# Designing a nanobody against a bacterial DUF4258 protein

This site on a bacterial DUF4258 domain-containing protein poses a mixed chemical problem. Its strands expose nonpolar side chains, while nearby loops and helices carry both acidic and basic ones. A binder has to cover the former while accommodating charges of either sign.

Target: MTDQTMDYILTQHARDVLAKRQIEIHWMEQVLTAPEVIEPDPVDPNLEHRLARVPQFGDRVLRAIISSKRKPPLVVTVLFDRRRTIP

Starting nanobody: QLQLQESGPGLVKPSETLSLTCTVSGGSIDNFEYAWGWIRQPPGKGLEWIGHIDDEEDTEYNPSLENRVTISVDTSKNQFSLKLSSVTAADTAVYYCARWRAFLIREGVVAYRGQGTLVTVSS

Modelled complex:
């Protein structure tokens, strides 16, 4: 069994939405370490979006918005993107 | 271009309910990136945050107003609204509808706001 880990910090907002949206930490960690898509944030050049399907939850697309220029990276928010598909 | 337009009565009698609508054009209100809400500025005073609502319809309200405020959304009309009950002269202000980035609100980011509408509470 291979585990992937990375250091990161959650903002208070990110902690709140993980709980409110019932997003499992390991789903977020999969997106952070093995994103299928990386996009720049359209407004803040210090932010990027990492997206991946979550096999454990019907291959729904999970989006994490992070400040990757910081060490460790800061996770600003996490959500399932209902309008996005990854073929 | 995103545009926020306030509408509603400019004059409200004391003890009644102030009701405003914000019509959004140039963007969808059903968008995870943004929260939508209201701020106001009483004459000669600073801006006061009233509250906001996100795409999941979760609301947050200013504690000083929370028992009198309702913010709601109508995605089919791309509109959101404010109801403030039991108004007094202290509620006379310019009311602005506004948009924040949902995940930046707690970090003091300035809202994108409409032009504002004056609501006077008077007999």
């Amino acid at each position: 069994m291979t585990d992937q880990t990375m250091d990161y910090i959650l903002t208070q907002h990110a902690r709140d939405v993980l709980a409110k949206r019932q997003i499992e930490i390991h789903w977020m960690e999969q997106v952070l370490t093995a994103p299928e898509v990386i996009e720049p944030d359209p407004v803040d050049p210090n932010l990027e979006h990492r997206l991946a399907r979550v096999p454990q939850f019907g291959d729904r697309v999970l989006r994490a918005i992070i400040s990757s220029k910081r060490k460790p990276p800061l996770v600003v928010t996490v959500l399932f993107d209902r309008r996005r598909t990854i073929p | 271009q995103l545009q926020l337009q306030e509408s509603g009565p400019g004059l409200v009698k004391p003890s009644e309910t102030l009701s405003l609508t914000c019509t959004v054009s140039g963007g969808s209100i059903d968008n995870f990136e943004y929260a939508w809400g209201w701020i106001r500025q009483p004459p000669g005073k600073g801006l006061e945050w009233i509250g906001h609502i996100d795409d999941e319809e979760d609301t947050e309200y200013n504690p000083s107003l929370e028992n009198r405020v309702t913010i709601s959304v109508d995605t089919s009309k791309n509109q959101f609204s404010l109801k403030l009950s039991s108004v007094t002269a202290a509620d006379t202000a310019v009311y602005y509808c506004a948009r924040w980035r949902a995940f930046l609100i707690r970090e003091g980011v300035v809202a994108y706001r409409g032009q504002g509408t004056l609501v006077t509470v008077s007999s």

All structures and binding outcomes here are computed rather than measured. Numbering is sequential along each chain, and residues belong to the binder unless marked as the target's. Each variant is built on and compared with the reference, the best design so far.

## E to D at position 60, R to P at position 106

E60 in CDR2 has no steady partner, while R106 in CDR3 forms a salt bridge with target D16. What follows from shortening the acid and replacing the arginine with proline?

Prediction: The pair is predicted to be neutral, and the starting design remains the reference. Neither new residue holds a contact, which suggests that the salt bridge contributes little.

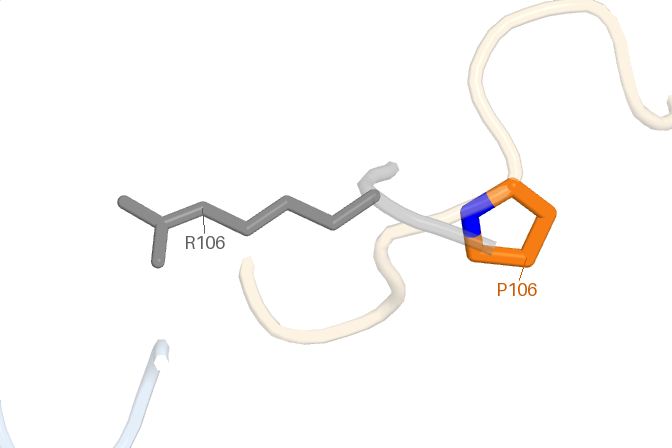
R to P at position 106, with the old side chain overlaid in gray and the new in orange; target residues, blue elsewhere, are too distant to appear. Throughout, dashed lines are the polar contacts of just the one model drawn; only those that persist from model to model count as bonds in the text.

## E to D at position 33, A to G at position 102

E33 in CDR1 lies near the like-charged target D41, and A102 in CDR3 grazes target H13. How does trimming both side chains fare?

Prediction: The variant ranks lower and is dropped. Its pose is too uncertain for contacts to explain why.

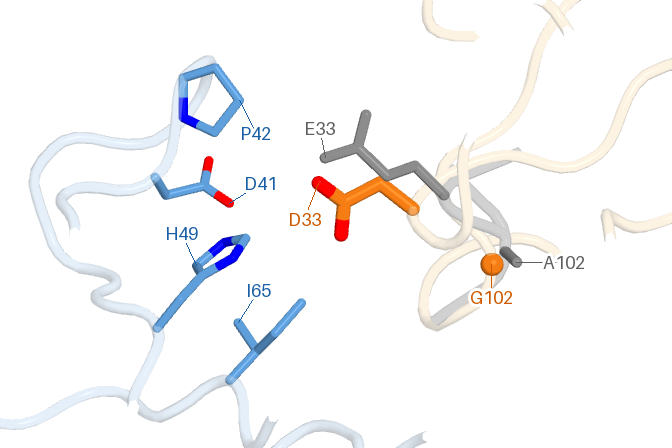
E to D at position 33 and A to G at position 102, with target D41, P42, H49 and I65.

## E to Y at position 56, F to W at position 103

E56 in CDR2 pairs with target R82, and F103 in CDR3 rests on target I65, V76 and T77. What do tyrosine and tryptophan do here?

Prediction: This is a far better predicted binder and becomes the reference. Y56 lies against target R21 and L79 and hydrogen-bonds to the backbone of target F80. W103 keeps the strand contacts and adds target H13 and L47. The larger rings probably bury more surface, though their shares of the gain cannot be separated.

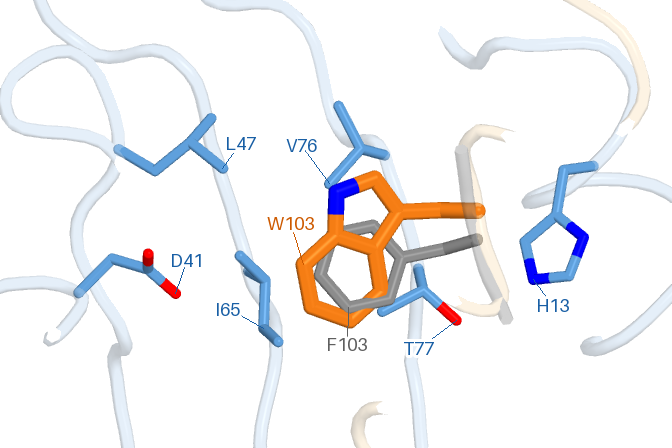
F to W at position 103, with target H13, L47, I65, V76 and T77.

## Y to R at position 56, A to N at position 102

Y56 engages target R21, L79 and F80, while A102 brushes target H13. How do arginine and asparagine compare?

Prediction: The variant is predicted to bind worse. N102 still only brushes the histidine, and D58 gains contact with target K20. R56 loses the backbone hydrogen bond and lies against target R21 and R82, where repulsion is likely.

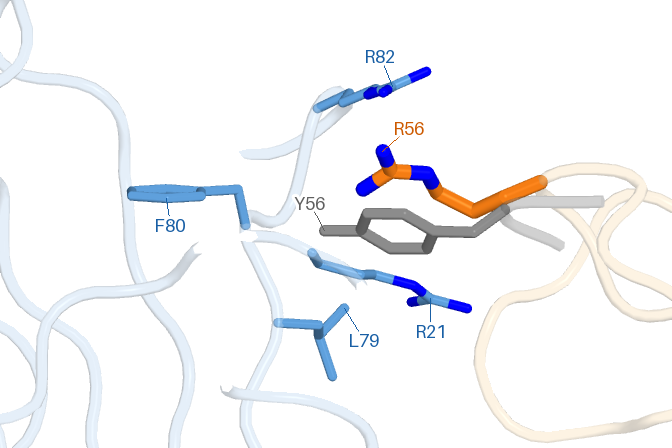
Y to R at position 56, with target R21, L79, F80 and R82.

## F to L at position 32, Y to N at position 56

F32 in CDR1 covers target H49, R63, I65 and L79, and Y56 meets target R21, L79 and F80. What happens without these rings?

Prediction: The result is a poorer predicted binder. L32 touches target L79 and D81, and N56 scarcely reaches target R21. The smaller side chains probably leave the strands less well covered.

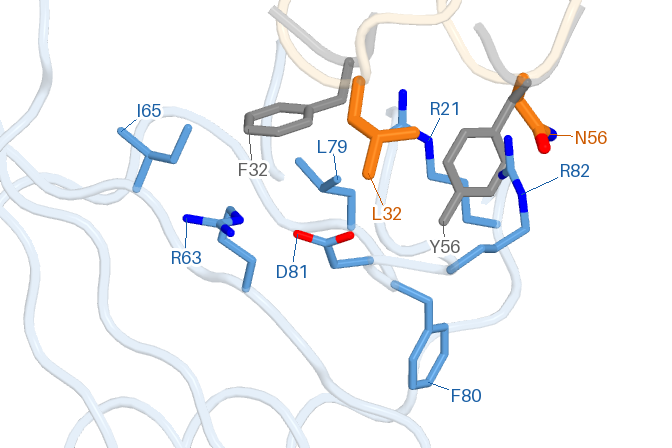
F to L at position 32 and Y to N at position 56, with target R21, R63, L79 and D81.

## F to E at position 32, Y to T at position 56

Both original rings contact target L79. How do an acid and a small hydroxyl residue serve instead?

Prediction: The variant ranks far lower. The pose shifts, with E32 meeting target L79 and F80 and pairing with target R82, while T56 skims target K20 and R21. D54 and D55 gain salt bridges, and D30 loses its bridge to target R83. The new ion pairs apparently cannot replace aromatic packing.

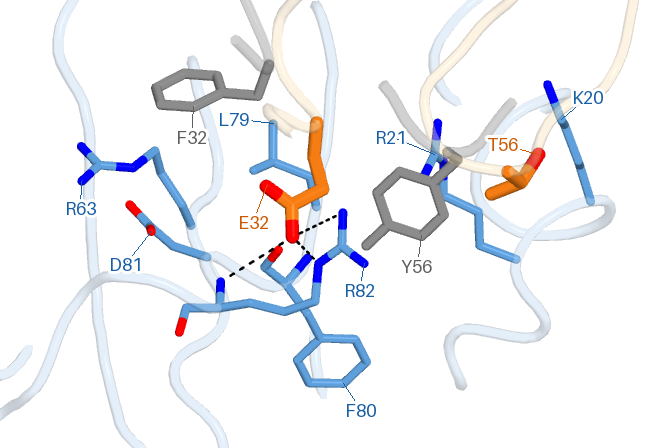
F to E at position 32 and Y to T at position 56, with target K20, R21, L79 and R82.

## E to L at position 33, Y to E at position 56

E33 sits near target D41, and Y56 lies against target R21 and L79. What comes of removing one acid and introducing another?

Prediction: Together the substitutions are predicted to be deleterious. E56 forms a salt bridge with target R21 but gives up target L79 and F80. L33 makes only glancing contacts, and F32 loses target H49. Lost packing may outweigh the better charge match.

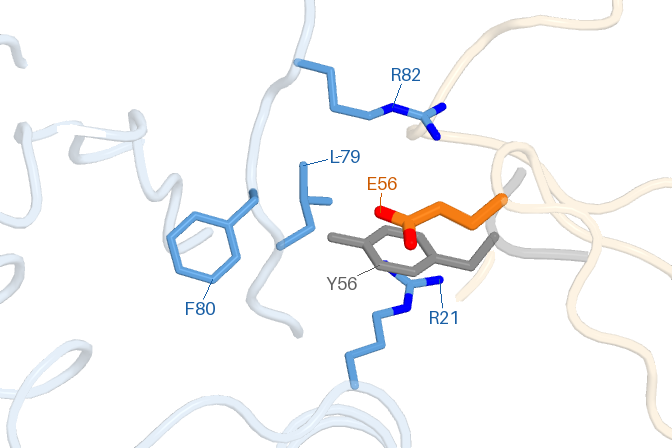
Y to E at position 56, with target R21, L79, F80 and R82.

## F to Y at position 32, W to I at position 103

F32 covers target H49, R63, I65 and L79, while W103 spans target H13, L47, I65, V76 and T77. How do tyrosine and isoleucine fit?

Prediction: The variant is predicted to bind far worse. Y32 exchanges target I65 for target D81, and I103 retains only target I65. Isoleucine is probably too small for this patch, although the added hydroxyl may also cost something.

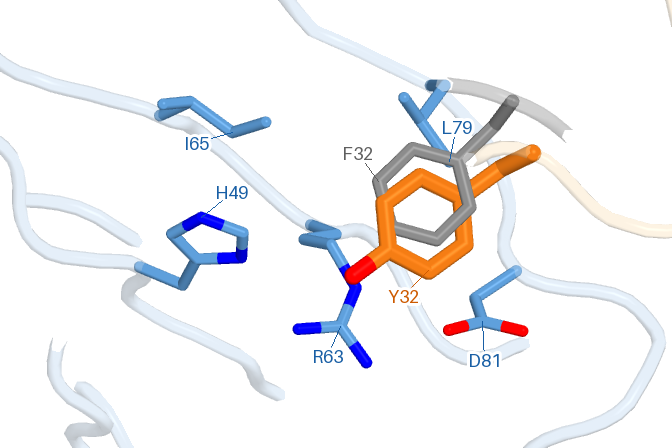
F to Y at position 32, with target H49, R63, I65, L79 and D81.

## D to N at position 30, Y to S at position 56

D30 in CDR1 holds target R83 through a salt bridge and a backbone hydrogen bond. Y56 engages target R21, L79 and F80. What do two small, uncharged polar residues offer?

Prediction: This variant ranks lower. N30 hydrogen-bonds to target R83 without the charge pairing, and S56 has no lasting contact. Either loss could be responsible.

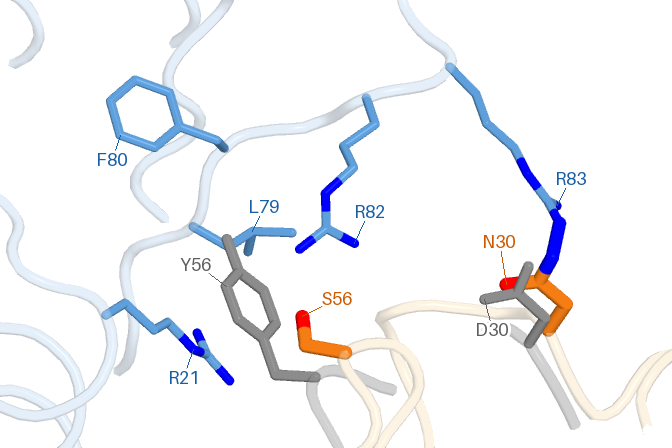
D to N at position 30 and Y to S at position 56, with target R21, L79, F80 and R83.

## D to W at position 30, E to Y at position 33

D30 pairs with target R83, and E33 neighbours target D41. What if both acids become aromatic?

Prediction: The change gives a poorer predicted binder. W30 leans on target R83 and Y33 on target P42. This packing seems insufficient to repay the lost salt bridge and backbone hydrogen bond.

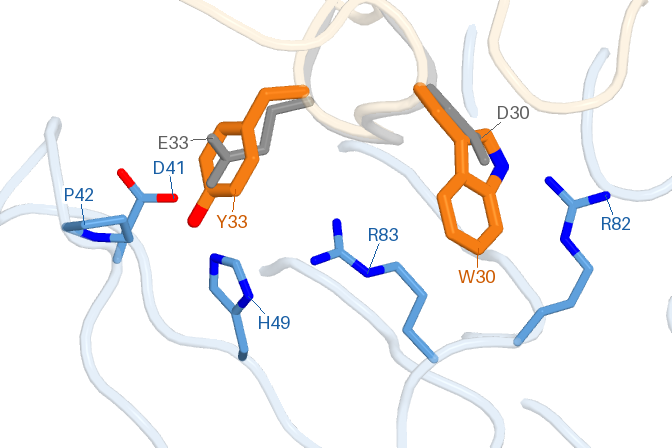
D to W at position 30 and E to Y at position 33, with target D41, P42 and R83.

## F to Y at position 32, W to M at position 103

F32 and W103 cover adjoining parts of the strands, sharing target I65. How does flexible methionine perform alongside tyrosine?

Prediction: The pair is predicted to be strongly deleterious. M103 keeps the tryptophan's partners except target H13, while Y32 retains only target R63 and L79. A slender chain may reach similar residues without burying as much as a broad ring, but the tyrosine could also contribute.

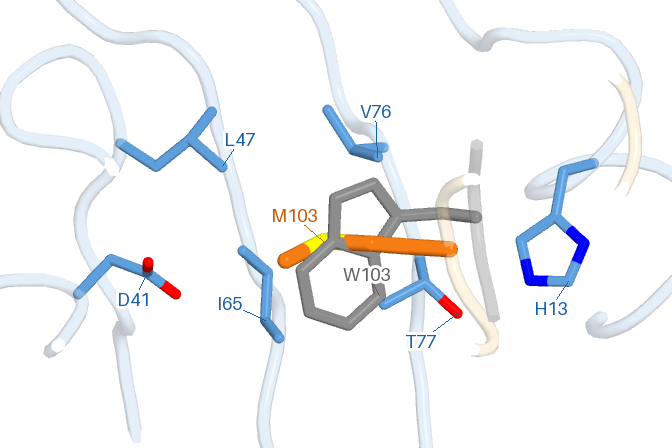
W to M at position 103, with target H13, L47, I65, V76 and T77.

## W to F at position 103, R to N at position 106

W103 reaches beyond the strands to target H13 and L47, and R106 pairs with target D16. What do the original phenylalanine and a neutral amide produce?

Prediction: The variant ranks far lower. F103 touches only target I65, V76 and T77, and N106 has no steady partner. Since an earlier variant tolerates losing the same salt bridge, the smaller ring is the likelier cause.

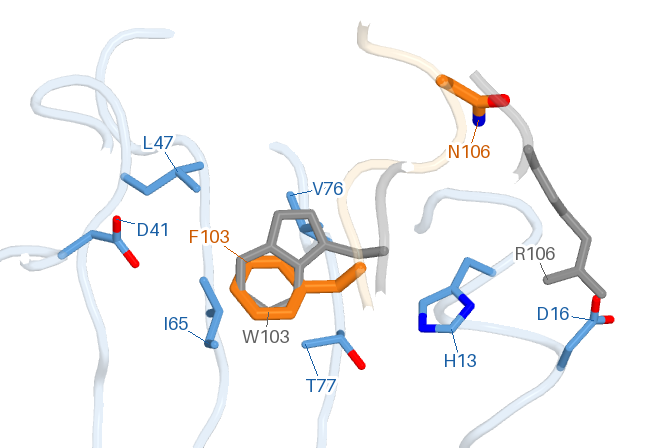
W to F at position 103 and R to N at position 106, with target H13, D16, L47 and I65.

## E to N at position 60, L to D at position 104

In the current reference, E60 forms a salt bridge with target K20, while L104 in CDR3 has no regular contact. How do asparagine and aspartate fare?

Prediction: The variant is predicted to bind better and becomes the reference. N60 only grazes target K20, and D104 has no steady partner, so the contacts do not explain the gain.

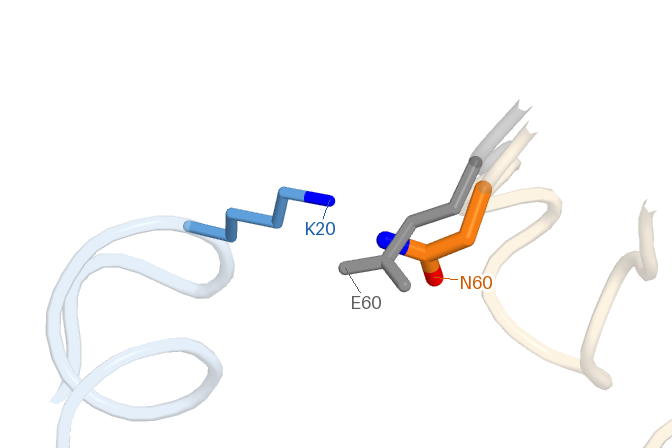
E to N at position 60, with target K20.

## E to L at position 33, A to P at position 102

E33 remains near target D41, and A102 lightly touches target H13. What do leucine and proline bring?

Prediction: This is a far poorer predicted binder. L33 rests on target P42, P102 still grazes target H13, and R101 loses its packing against target V43. Proline restricts the backbone and may strain the loop next to W103.

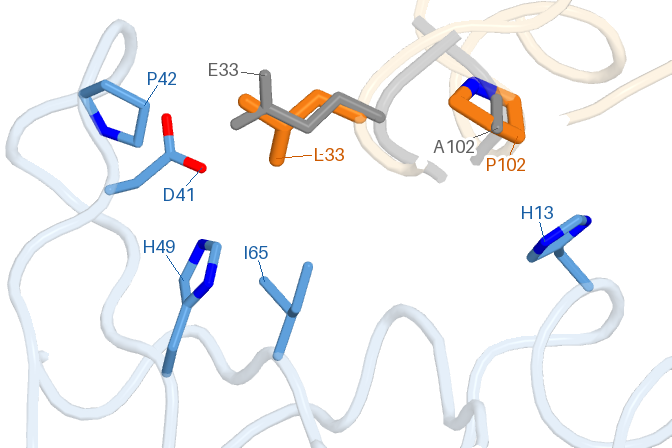
E to L at position 33 and A to P at position 102, with target H13, D41 and P42.

## I to V at position 29, A to P at position 102

I29 in CDR1 has no stable contact, and A102 brushes target H13. How does proline fare with a conservative companion substitution?

Prediction: The variant is predicted to bind far worse. Contacts at both positions are unchanged and offer no explanation. A backbone effect of proline is plausible, though not isolated.

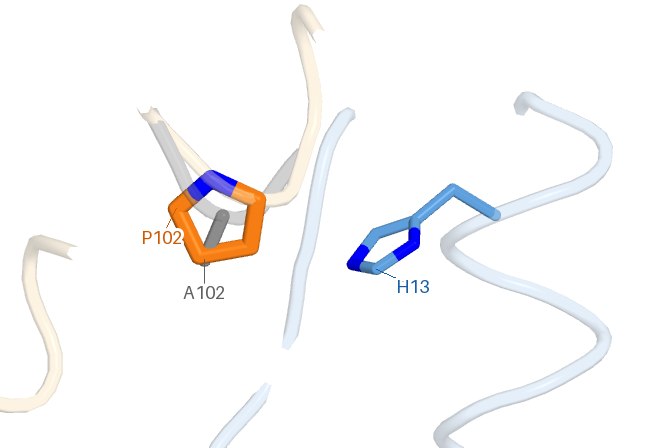
A to P at position 102, with target H13.

## E to L at position 33, E to Q at position 107

E33 lies close to target D41, whereas E107 in CDR3 has no consistent partner. What follows from removing both charges?

Prediction: The design ranks lower. L33 skims target D41, P42 and H49, and Q107 remains unengaged. Relieving the apparent repulsion should help, so the contacts leave this result unexplained.

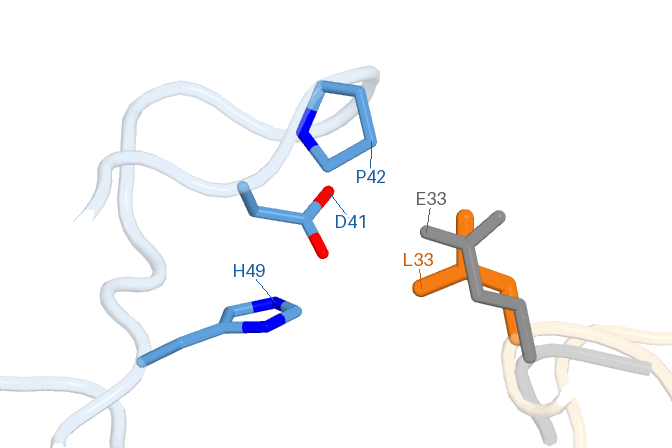
E to L at position 33, with target D41, P42 and H49.

## A to P at position 102, V to I at position 109

A102 just reaches target H13, and V109 in CDR3 holds no contact. How do proline and isoleucine combine?

Prediction: They are predicted to be strongly deleterious, with no change in their contacts. Every variant containing P102 falls sharply, which points to proline as the likely common cause.

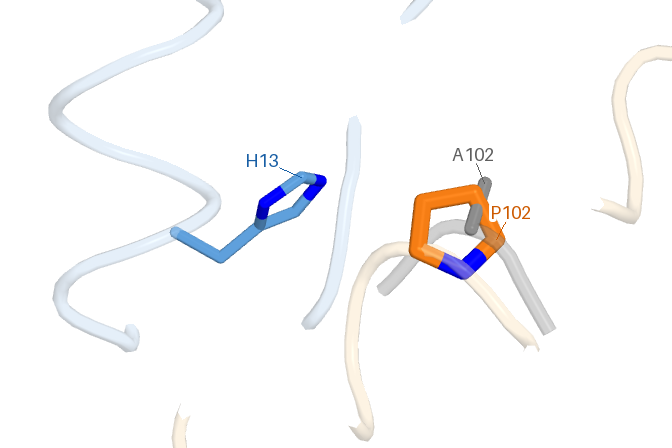
A to P at position 102, beside target H13.

## E to L at position 33, V to I at position 109

E33 neighbours target D41, and V109 has no steady partner. What happens when both become more hydrophobic?

Prediction: The variant is predicted to bind worse. L33 only brushes target D41, P42 and H49, and I109 gains nothing. Every variant containing L33 ranks lower, so glutamate may have a role that these contacts miss.

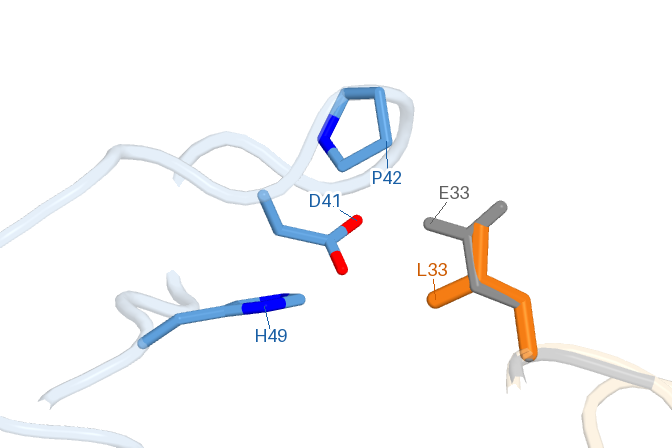
E to L at position 33, near target D41, P42 and H49.

## E to R at position 33, Y to D at position 34

E33 sits near target D41, and its neighbour Y34 grazes target V43. What does reversing the charge and adding an adjacent acid do?

Prediction: The variant ranks far lower. R33 lies against target V43 without pairing with target D41. R101 loses both of those partners, and D55 loses its bridge to target R82. New links from T59 to target K20 and from R106 to target D16 apparently cannot offset this disruption.

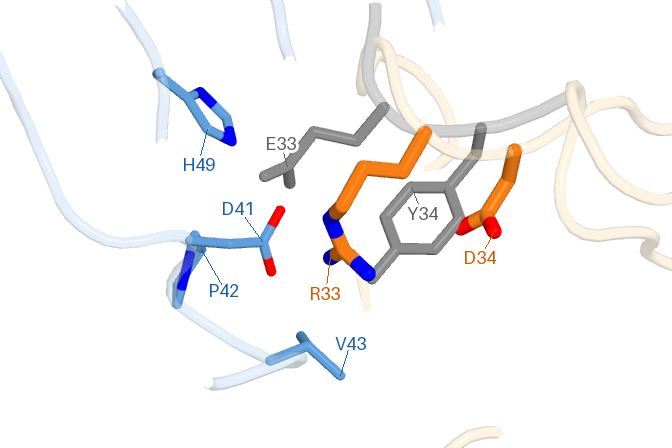
E to R at position 33 and Y to D at position 34, with target D41, P42, V43 and H49.

## What this target wants from a binder

The best design carries E to Y at position 56, E to N at position 60, F to W at position 103 and L to D at position 104. It is a far better predicted binder than the start, and its interface is modelled with moderate confidence.

Final nanobody: QLQLQESGPGLVKPSETLSLTCTVSGGSIDNFEYAWGWIRQPPGKGLEWIGHIDDYEDTNYNPSLENRVTISVDTSKNQFSLKLSSVTAADTAVYYCARWRAWDIREGVVAYRGQGTLVTVSS

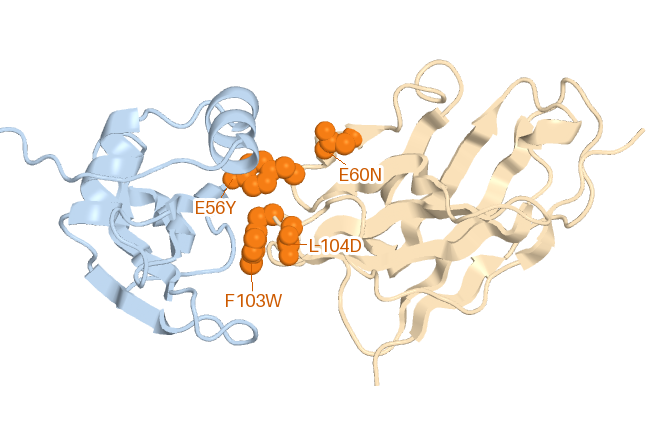
The final complex, with the target pale blue, the binder pale orange and the substituted side chains as orange spheres.

The predictions favor an aromatic core. W103 spans target H13, L47, I65, V76 and T77, while F32 covers target H49, R63, I65 and L79. Y56 combines packing against target R21 and L79 with a hydrogen bond to the backbone of target F80.

Around this core, the favored design places complementary charges. D30 pairs with target R83, D55 with target R82, D54 and D58 with target R21, and R101 with target D41. Most of these positions are untested. N60 and D104 are favored as a pair, for unclear reasons.

The predictions also favor keeping A102 and E33, despite the latter's acidic neighbour on the target. They argue against proline at position 102, smaller side chains at position 103, and trading the rings at positions 32 and 56 for charged or smaller residues. Because every variant carries two substitutions, these single-position preferences remain inferences.